# Fitting an antibody to an HMA domain-containing protein

The surface covered by this antibody is a patchwork of loops, strands and a little helix on an HMA domain-containing protein from Bacteroidota. It includes an acidic loop, a pair of arginines and several polar residues.

Target sequence: MIEVFRTNIDTVKEAAVMAGKLAEKLPGSRINFDLEDCDRVLRVEAAFVCPEEVRGLLLASGYHCERLD

Starting antibody Fv, heavy and light variable domains: VH: QVQLKESGPGLVAPSQSLSITCTVSGLSLTEVSLNWVRQPPGKGLEWLGMIKGDGKLRYNSTLKSRLSISKDNSKSQIFLKMNSLQTIDDARYYCVRLSNSGEDETYWGQGTLVTVSA VL: QAVVTQESALTTSPGETVTLTCRSSTGAVTVFRVVNWVQEKPDHLFTGLIGASNYRLPGVPARFSGSLIGDKAALTITGAQTEDEAIYFCALGISSQYVFGGGTKLTVL

Predicted complex (target, then binder):
Amino acid sequence: MIEVFRTNIDTVKEAAVMAGKLAEKLPGSRINFDLEDCDRVLRVEAAFVCPEEVRGLLLASGYHCERLD
Amino acid sequence: QVQLKESGPGLVAPSQSLSITCTVSGLSLTEVSLNWVRQPPGKGLEWLGMIKGDGKLRYNSTLKSRLSISKDNSKSQIFLKMNSLQTIDDARYYCVRLSNSGEDETYWGQGTLVTVSA
Amino acid sequence: QAVVTQESALTTSPGETVTLTCRSSTGAVTVFRVVNWVQEKPDHLFTGLIGASNYRLPGVPARFSGSLIGDKAALTITGAQTEDEAIYFCALGISSQYVFGGGTKLTVL
Repeated sequence: MIEVFRTNIDTVKEAAVMAGKLAEKLPGSRINFDLEDCDRVLRVEAAFVCPEEVRGLLLASGYHCERLD
Repeated sequence: QVQLKESGPGLVAPSQSLSITCTVSGLSLTEVSLNWVRQPPGKGLEWLGMIKGDGKLRYNSTLKSRLSISKDNSKSQIFLKMNSLQTIDDARYYCVRLSNSGEDETYWGQGTLVTVSA
Repeated sequence: QAVVTQESALTTSPGETVTLTCRSSTGAVTVFRVVNWVQEKPDHLFTGLIGASNYRLPGVPARFSGSLIGDKAALTITGAQTEDEAIYFCALGISSQYVFGGGTKLTVL
């Protein structure tokens, strides 16, 4: 299952920190940020992905995301 | 020092193809995205498309059927091909680094003028 | 296709504060939208001013700042100078593409 989100992540450093937090909270997931996309895209691949859980984890770190279709 | 330099044909016959090369120095093409932008005479700017560091592409949806963007990382060059040119495609064509995330710097080439003449 | 709208022309005086706006037809400009501000001077000299997250690019005078005002992106010049007379474009990141506004001709008298 793959879920894709637009974000407001600012820098490669912030993306790396956030990817680490997401991987810790979502075991078995693959986390990728693409900051060369103007939507600052987050891709989450796992057996199951809850979009609201992903949103909550980003918000707890001060970031916003929206699911892309 | 970053430089983006466009090289194109100048004149193109109607219904023919346009090919433009952007030679890049001071940036790694595997790490950054670059954009093609044009400005018709006396008009504003139009974004044509981009190529990402990993080679993924995005195109202006209204022009996508006529556009092809590619690159050669070893030569530090990106390429624009546009098919079926008409006089409405008269413009100065630019190779551009736009900002996608915080602390990204931007860079503009000098542009290359393309005229479609009958 | 999204349309990005800017004031066609604005006039200011040296020392005044002027604000240029950038509006999207697809809705409010939010924190998700990457905004680039670019200055054009003769002959076809383009210089980036403000990038994503309102980052002021190196070498750009501190009088230039980017922000969100209401549902629009904004470029504010605090204490305009005669050399700021130029055309100003915004580019909005929309659906993984960029859309440029029509440009604002700023006159400084």

Every structure and every verdict on binding here comes from computation, not measurement. Numbering is sequential along each chain, and antibody residues are called heavy or light. Each round changes the parent, the best design so far.

## Round 1: heavy N100W

Heavy Asn100, in CDR-H3, lies against target Glu36 and hydrogen-bonds to it. Is tryptophan here a predicted upgrade?

Result: No, a large downgrade, and the parent stays. The model cannot place the antibody reliably. The bulky indole probably does not fit where the small amide meets the acidic loop.

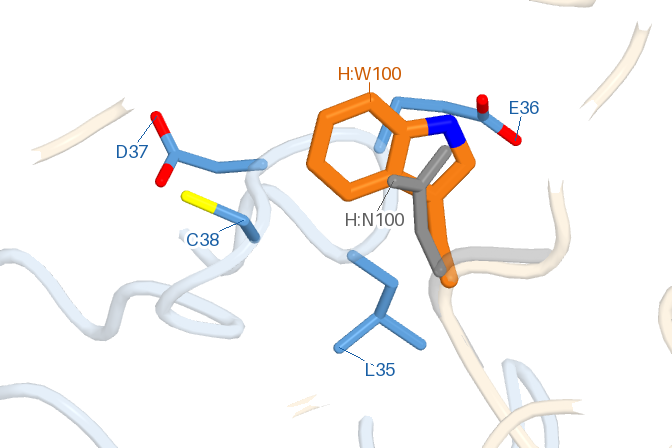
Heavy N100W beside target Leu35 to Cys38, with the old side chain gray, the new one orange and target residues blue. These views use one predicted model apiece and draw its polar contacts as dashes; the text counts only contacts that most of the models share.

## Round 2: light S95N

Light Ser95, in CDR-L3, only grazes target Asp39. How does asparagine affect the computed thermodynamic favourability of binding?

Result: It goes up, and the change is kept. Light Asn95 hydrogen-bonds to target Arg6, while light Val31 gains contact with target Asn8. The longer side chain may reach a partner that serine cannot.

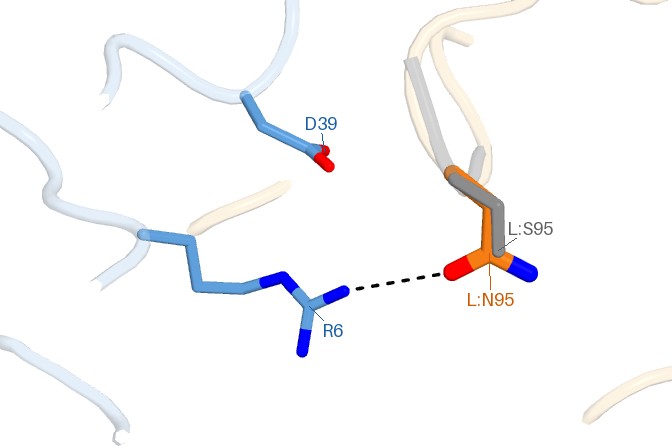
Light S95N with target Arg6 and Asp39.

## Round 3: heavy G102V

Heavy Gly102, in CDR-H3, forms a backbone-to-backbone hydrogen bond with target Asp10. Is the valine variant predicted to improve on the parent?

Result: No, it is a step backward and is dropped. Valine keeps the bond and adds contact with target Asp10 and Thr11, so the contacts do not explain the loss. Branching close to the backbone might strain the loop.

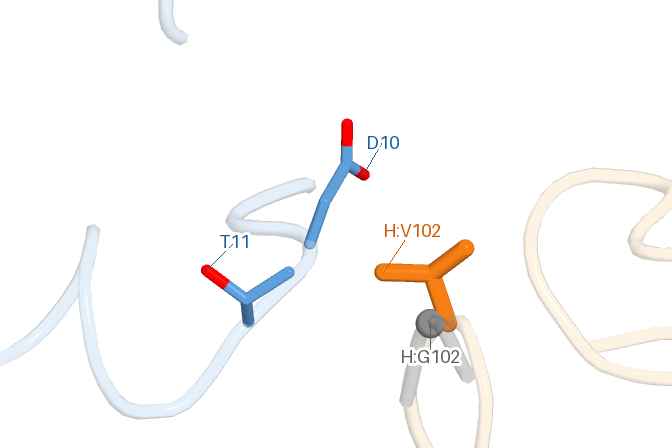
Heavy G102V with target Asp10 and Thr11.

## Round 4: heavy G102F and light G93I

Heavy Gly102 bonds to the backbone of target Asp10, and light Gly93, in CDR-L3, just brushes target Cys38. Does replacing them with phenylalanine and isoleucine weaken predicted binding?

Result: Yes, greatly, and neither change is kept. No dependable pose emerges. Crowding is plausible at either former glycine, but this round cannot separate them.

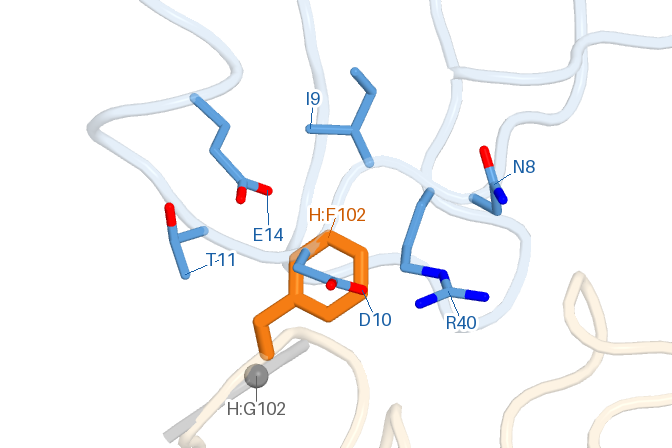
Heavy G102F, laid onto the parent's pose, near target Asn8 to Thr11, Glu14 and Arg40.

## Round 5: light S96K

Light Ser96, in CDR-L3, hydrogen-bonds to target Asp37 and, through its backbone, to target Asp39. Is lysine a predicted improvement over the parent?

Result: No, it is a long step backward, so serine stays. The complex has no trustworthy pose. Although the charge suits the nearby aspartates, lysine may be too long for this spot.

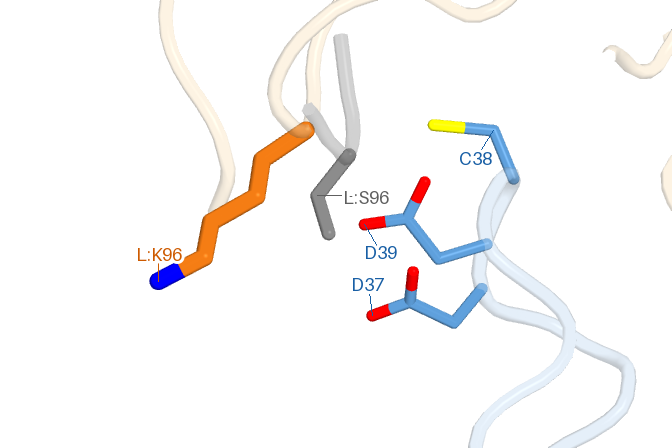
Light S96K beside target Asp37, Cys38 and Asp39.

## Round 6: heavy S101T

Heavy Ser101, in CDR-H3, rests against target Leu35. Is threonine a predicted upgrade?

Result: Yes, and it joins the parent. Heavy Thr101 touches both target Leu35 and Asp10, suggesting that its extra methyl fills a gap between them.

Contacts with target Glu36 also rearrange. Heavy Ser33, Arg97 and Asn100 lose polar links to it, while the heavy Gly53 backbone gains one and heavy Lys52 settles against target Asp34 and Glu36.

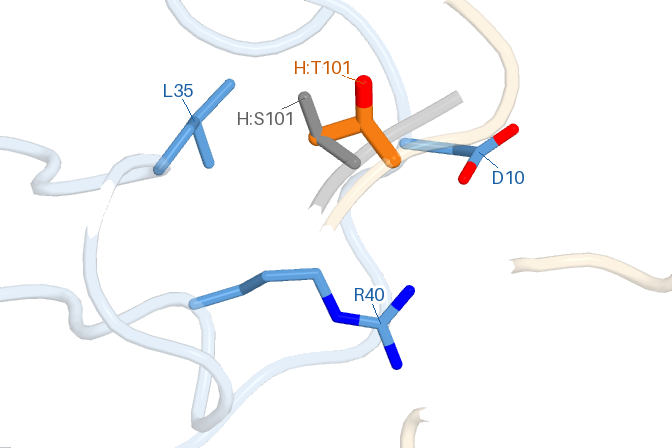
Heavy S101T with target Asp10, Leu35 and Arg40.

## Round 7: light R33H

Light Arg33, in CDR-L1, sits near the similarly charged target Arg6. What does histidine do to the computed favourability of binding?

Result: It goes up, and histidine is retained. Light His33 makes only glancing contact with target Arg6 and Arg40, so relief of repulsion is the likely benefit. The gain comes even though light Asn95 loses its bond to target Arg6.

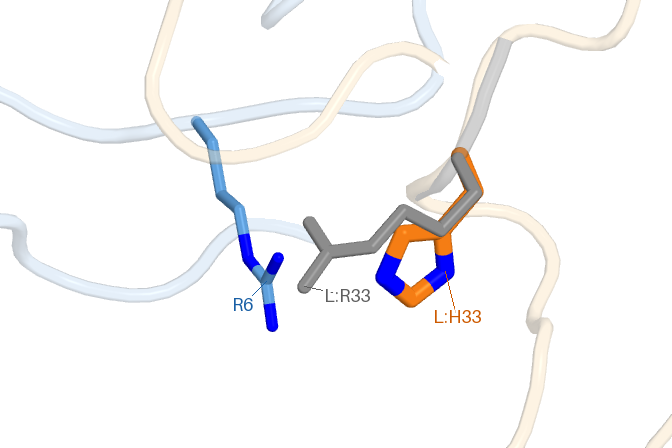
Light R33H near target Arg6.

## Round 8: heavy N100K

Heavy Asn100 now hydrogen-bonds to the backbone of target Leu35 and Glu36 and lies against target Cys38. Would lysine be expected to improve on the parent?

Result: No, it is a major step backward and is discarded. As with tryptophan, no reliable pose is found. A compact side chain that bonds to the loop's backbone seems to matter more than opposite charge.

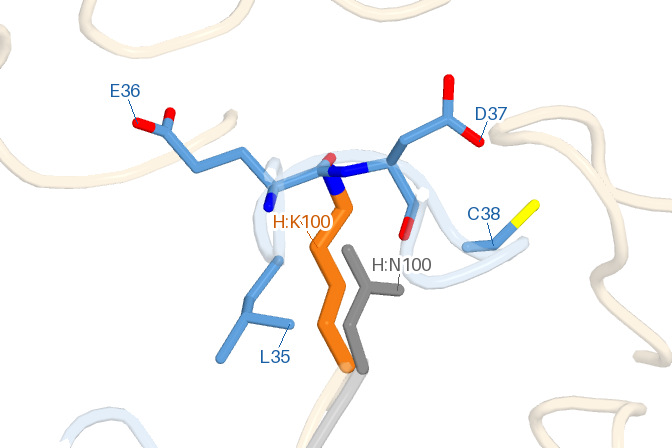
Heavy N100K, laid onto the parent's pose, beside target Leu35 to Cys38.

## Round 9: light I94Y

Light Ile94, in CDR-L3, skims target Cys38 and Asp39. Does tyrosine make the antibody a weaker binder in the model?

Result: No, a stronger one, which becomes the parent. Light Tyr94 lies against target Arg6 and hydrogen-bonds to it and to target Glu66. Its reach and hydroxyl probably explain the gain. Light Asn95 adds a backbone bond to target Asp39, though light Ser96 releases target Asp37 and heavy Asn100 leaves target Cys38.

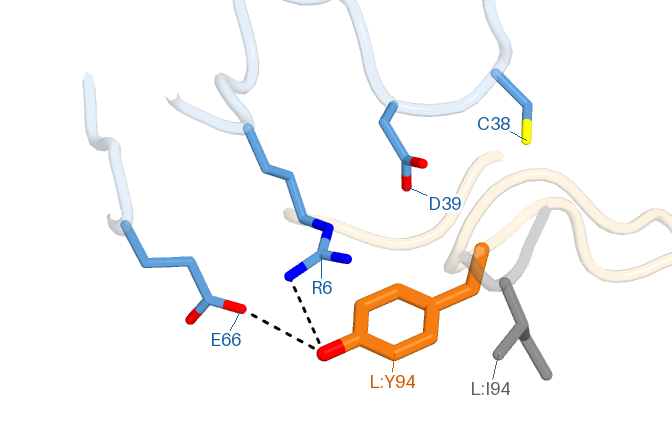
Light I94Y with target Arg6, Cys38, Asp39 and Glu66.

## Round 10: heavy G102K and light F32L

Heavy Gly102 bonds to target Asp10 through its backbone. Light Phe32, in CDR-L1, covers target Arg6, Thr7, His64, Cys65 and Glu66. Is the variant with lysine and leucine a predicted improvement?

Result: Yes, and both changes carry forward. Heavy Lys102 preserves the backbone bonding, lies along target Asp10 and Thr11, and forms a salt bridge with target Glu14. Light Leu32 covers the same patch as phenylalanine. Heavy Asn100 regains target Cys38, and light Val31 shifts from target Asn8 to His64. The salt bridge is an attractive explanation, but neither change is tested alone.

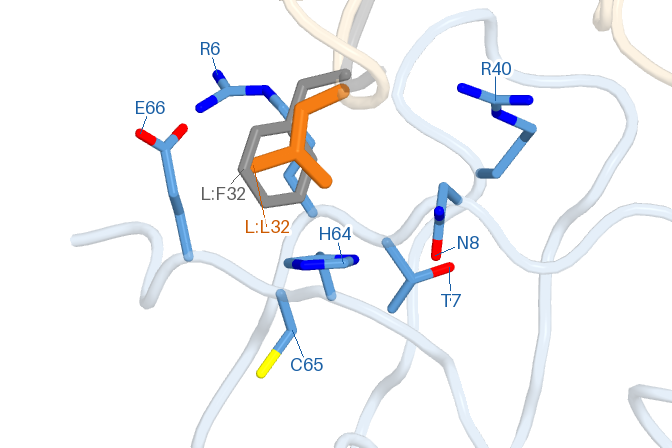
Light F32L with target Arg6 to Asn8, Arg40 and His64 to Glu66.

## Round 11: light G93I

Light Gly93 has only marginal contact with target Cys38. Is isoleucine, this time alone, a predicted upgrade?

Result: No, a large downgrade, so glycine stays. Light Ile93 and heavy Met50 now press on target Cys38, and heavy Ser33 gains bonds to target Glu36. However, heavy Lys52 and Gly53 lose their hold on that glutamate, and heavy Asn100 loses its bond to target Leu35. The added bulk probably displaces the acidic loop, which could also account for round 4.

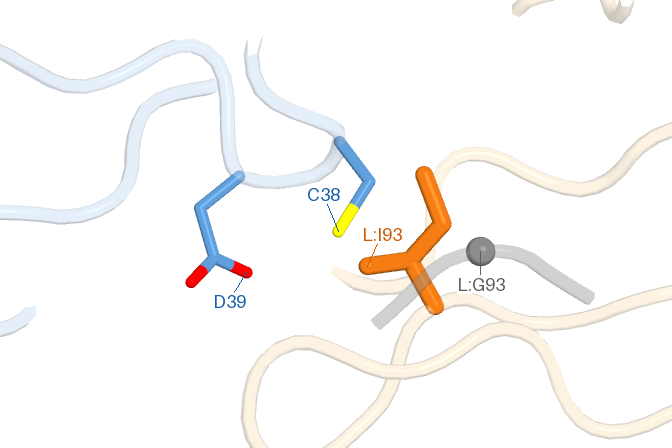
Light G93I beside target Cys38 and Asp39.

## Round 12: light S96N

Light Ser96 now holds target Asp39 through a backbone hydrogen bond. How does asparagine affect the computed favourability of binding?

Result: It is essentially unaffected, and the parent stays. The bond survives, as one made by the backbone can. Asparagine is apparently compact enough to fit where lysine does not.

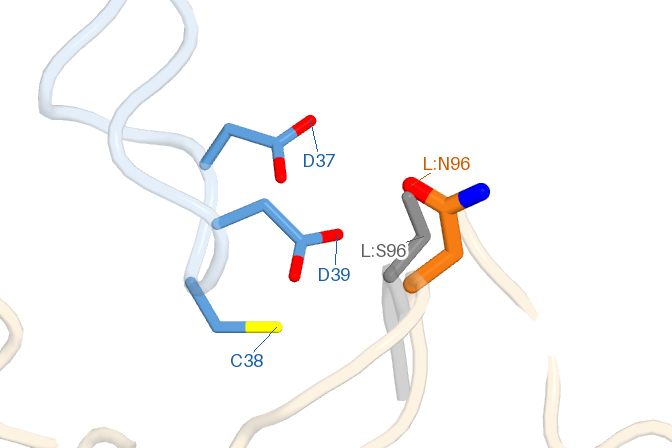
Light S96N beside target Asp37, Cys38 and Asp39.

## Round 13: heavy V32L

Heavy Val32, in CDR-H1, scarcely reaches target Glu36. Is the leucine variant predicted to improve on the parent?

Result: No, they are roughly equal, and valine remains. Leucine is just as peripheral. Target Glu36 trades contacts with heavy Lys52 and Gly53 for a hydrogen bond to heavy Ser33 and a salt bridge to heavy Arg97, an apparently even exchange.

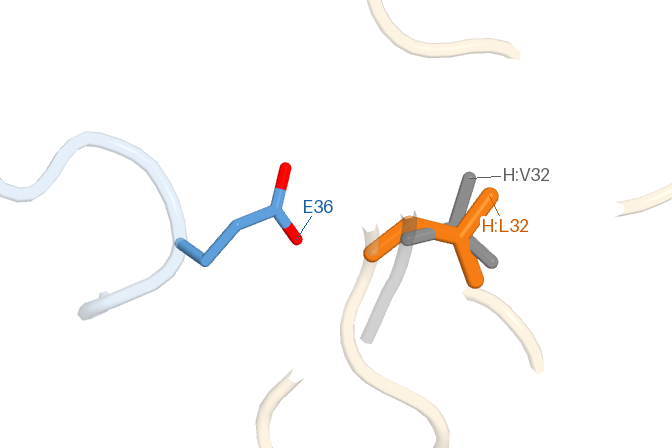
Heavy V32L near target Glu36.

## Round 14: heavy N100R and light V31Q

Heavy Asn100 bonds to target Leu35, Glu36 and Arg40 and touches target Cys38. Light Val31, in CDR-L1, touches target His64 and bonds through its backbone to target Arg40. Do arginine and glutamine, respectively, weaken predicted binding?

Result: Yes, and both are dropped. Heavy Arg100 keeps asparagine's contacts and adds a salt bridge to target Glu36, which gains heavy Ser33 and Arg97 as partners but loses heavy Gly53. Light Gln31 gives up target His64 and hydrogen-bonds to target Asn8. These contacts do not clearly explain the decline. Crowding at heavy 100 would fit earlier rounds, but either change could be responsible.

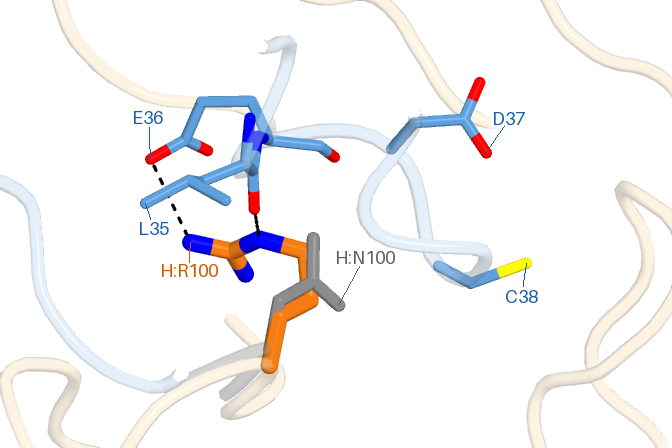
Heavy N100R beside target Leu35 to Cys38.

## Round 15: heavy G53A and K102P

Heavy Gly53, in CDR-H2, bonds through its backbone to target Glu36. Heavy Lys102 engages target Asp10, Thr11 and Glu14. Is the variant with alanine and proline a predicted improvement?

Result: No, it is far behind, and the parent stands. Heavy Ala53 has no stable target contact. Heavy Pro102, lacking both a backbone NH and a charge, merely rests on target Asp10. Heavy Asn100 also loses target Leu35 and Cys38, and new bonds from heavy Ser33 and Arg97 to target Glu36 evidently do not compensate. Either change could contribute.

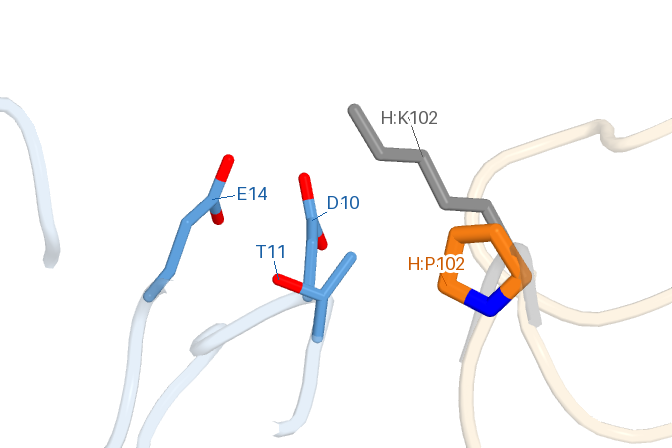
Heavy K102P with target Asp10, Thr11 and Glu14.

## The final design

The best design comes from round 10 and carries heavy S101T and G102K with light F32L, R33H, I94Y and S95N. Its predicted binding is far better than the starting antibody's, and its interface is modelled with confidence.

Final sequences: VH: QVQLKESGPGLVAPSQSLSITCTVSGLSLTEVSLNWVRQPPGKGLEWLGMIKGDGKLRYNSTLKSRLSISKDNSKSQIFLKMNSLQTIDDARYYCVRLSNTKEDETYWGQGTLVTVSA VL: QAVVTQESALTTSPGETVTLTCRSSTGAVTVLHVVNWVQEKPDHLFTGLIGASNYRLPGVPARFSGSLIGDKAALTITGAQTEDEAIYFCALGYNSQYVFGGGTKLTVL

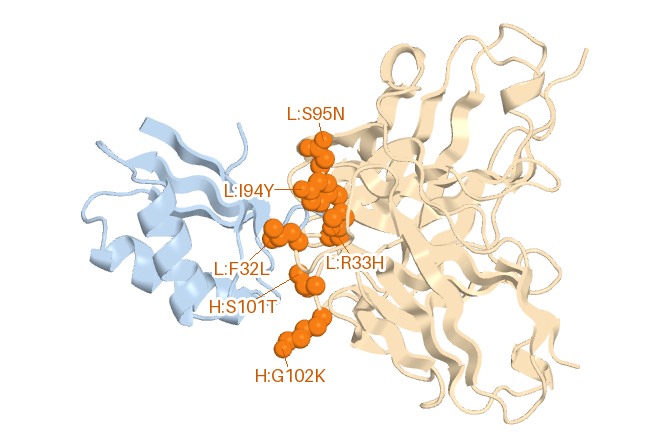
The final complex, with the target pale blue, the antibody pale orange and side chains that differ from the start as orange spheres.

## What this target wants from a binder

At the target's acidic loop, the predictions favor a close, polar fit. Heavy Lys52 and Arg58, never varied here, supply salt bridges, both to target Asp37 and the lysine also to target Asp34. Heavy 100 does best as asparagine, light 93 as glycine, and light 96 as serine or asparagine.

Around target Asp10, they favor threonine at heavy 101 and preserved backbone bonding at heavy 102. Lysine there reaches target Glu14, although its benefit is seen only alongside light Leu32.

Near target Arg6 and Glu66, they favor tyrosine at light 94, asparagine at light 95, histidine over arginine at light 33, and a hydrophobic cover at light 32.

The predictions argue against bulk at heavy 100 or light 93, lysine at heavy 100 or light 96, and valine at heavy 102. Proline at heavy 102 is also suspect. Extra contacts or an opposite charge appear to help only where the side chain fits.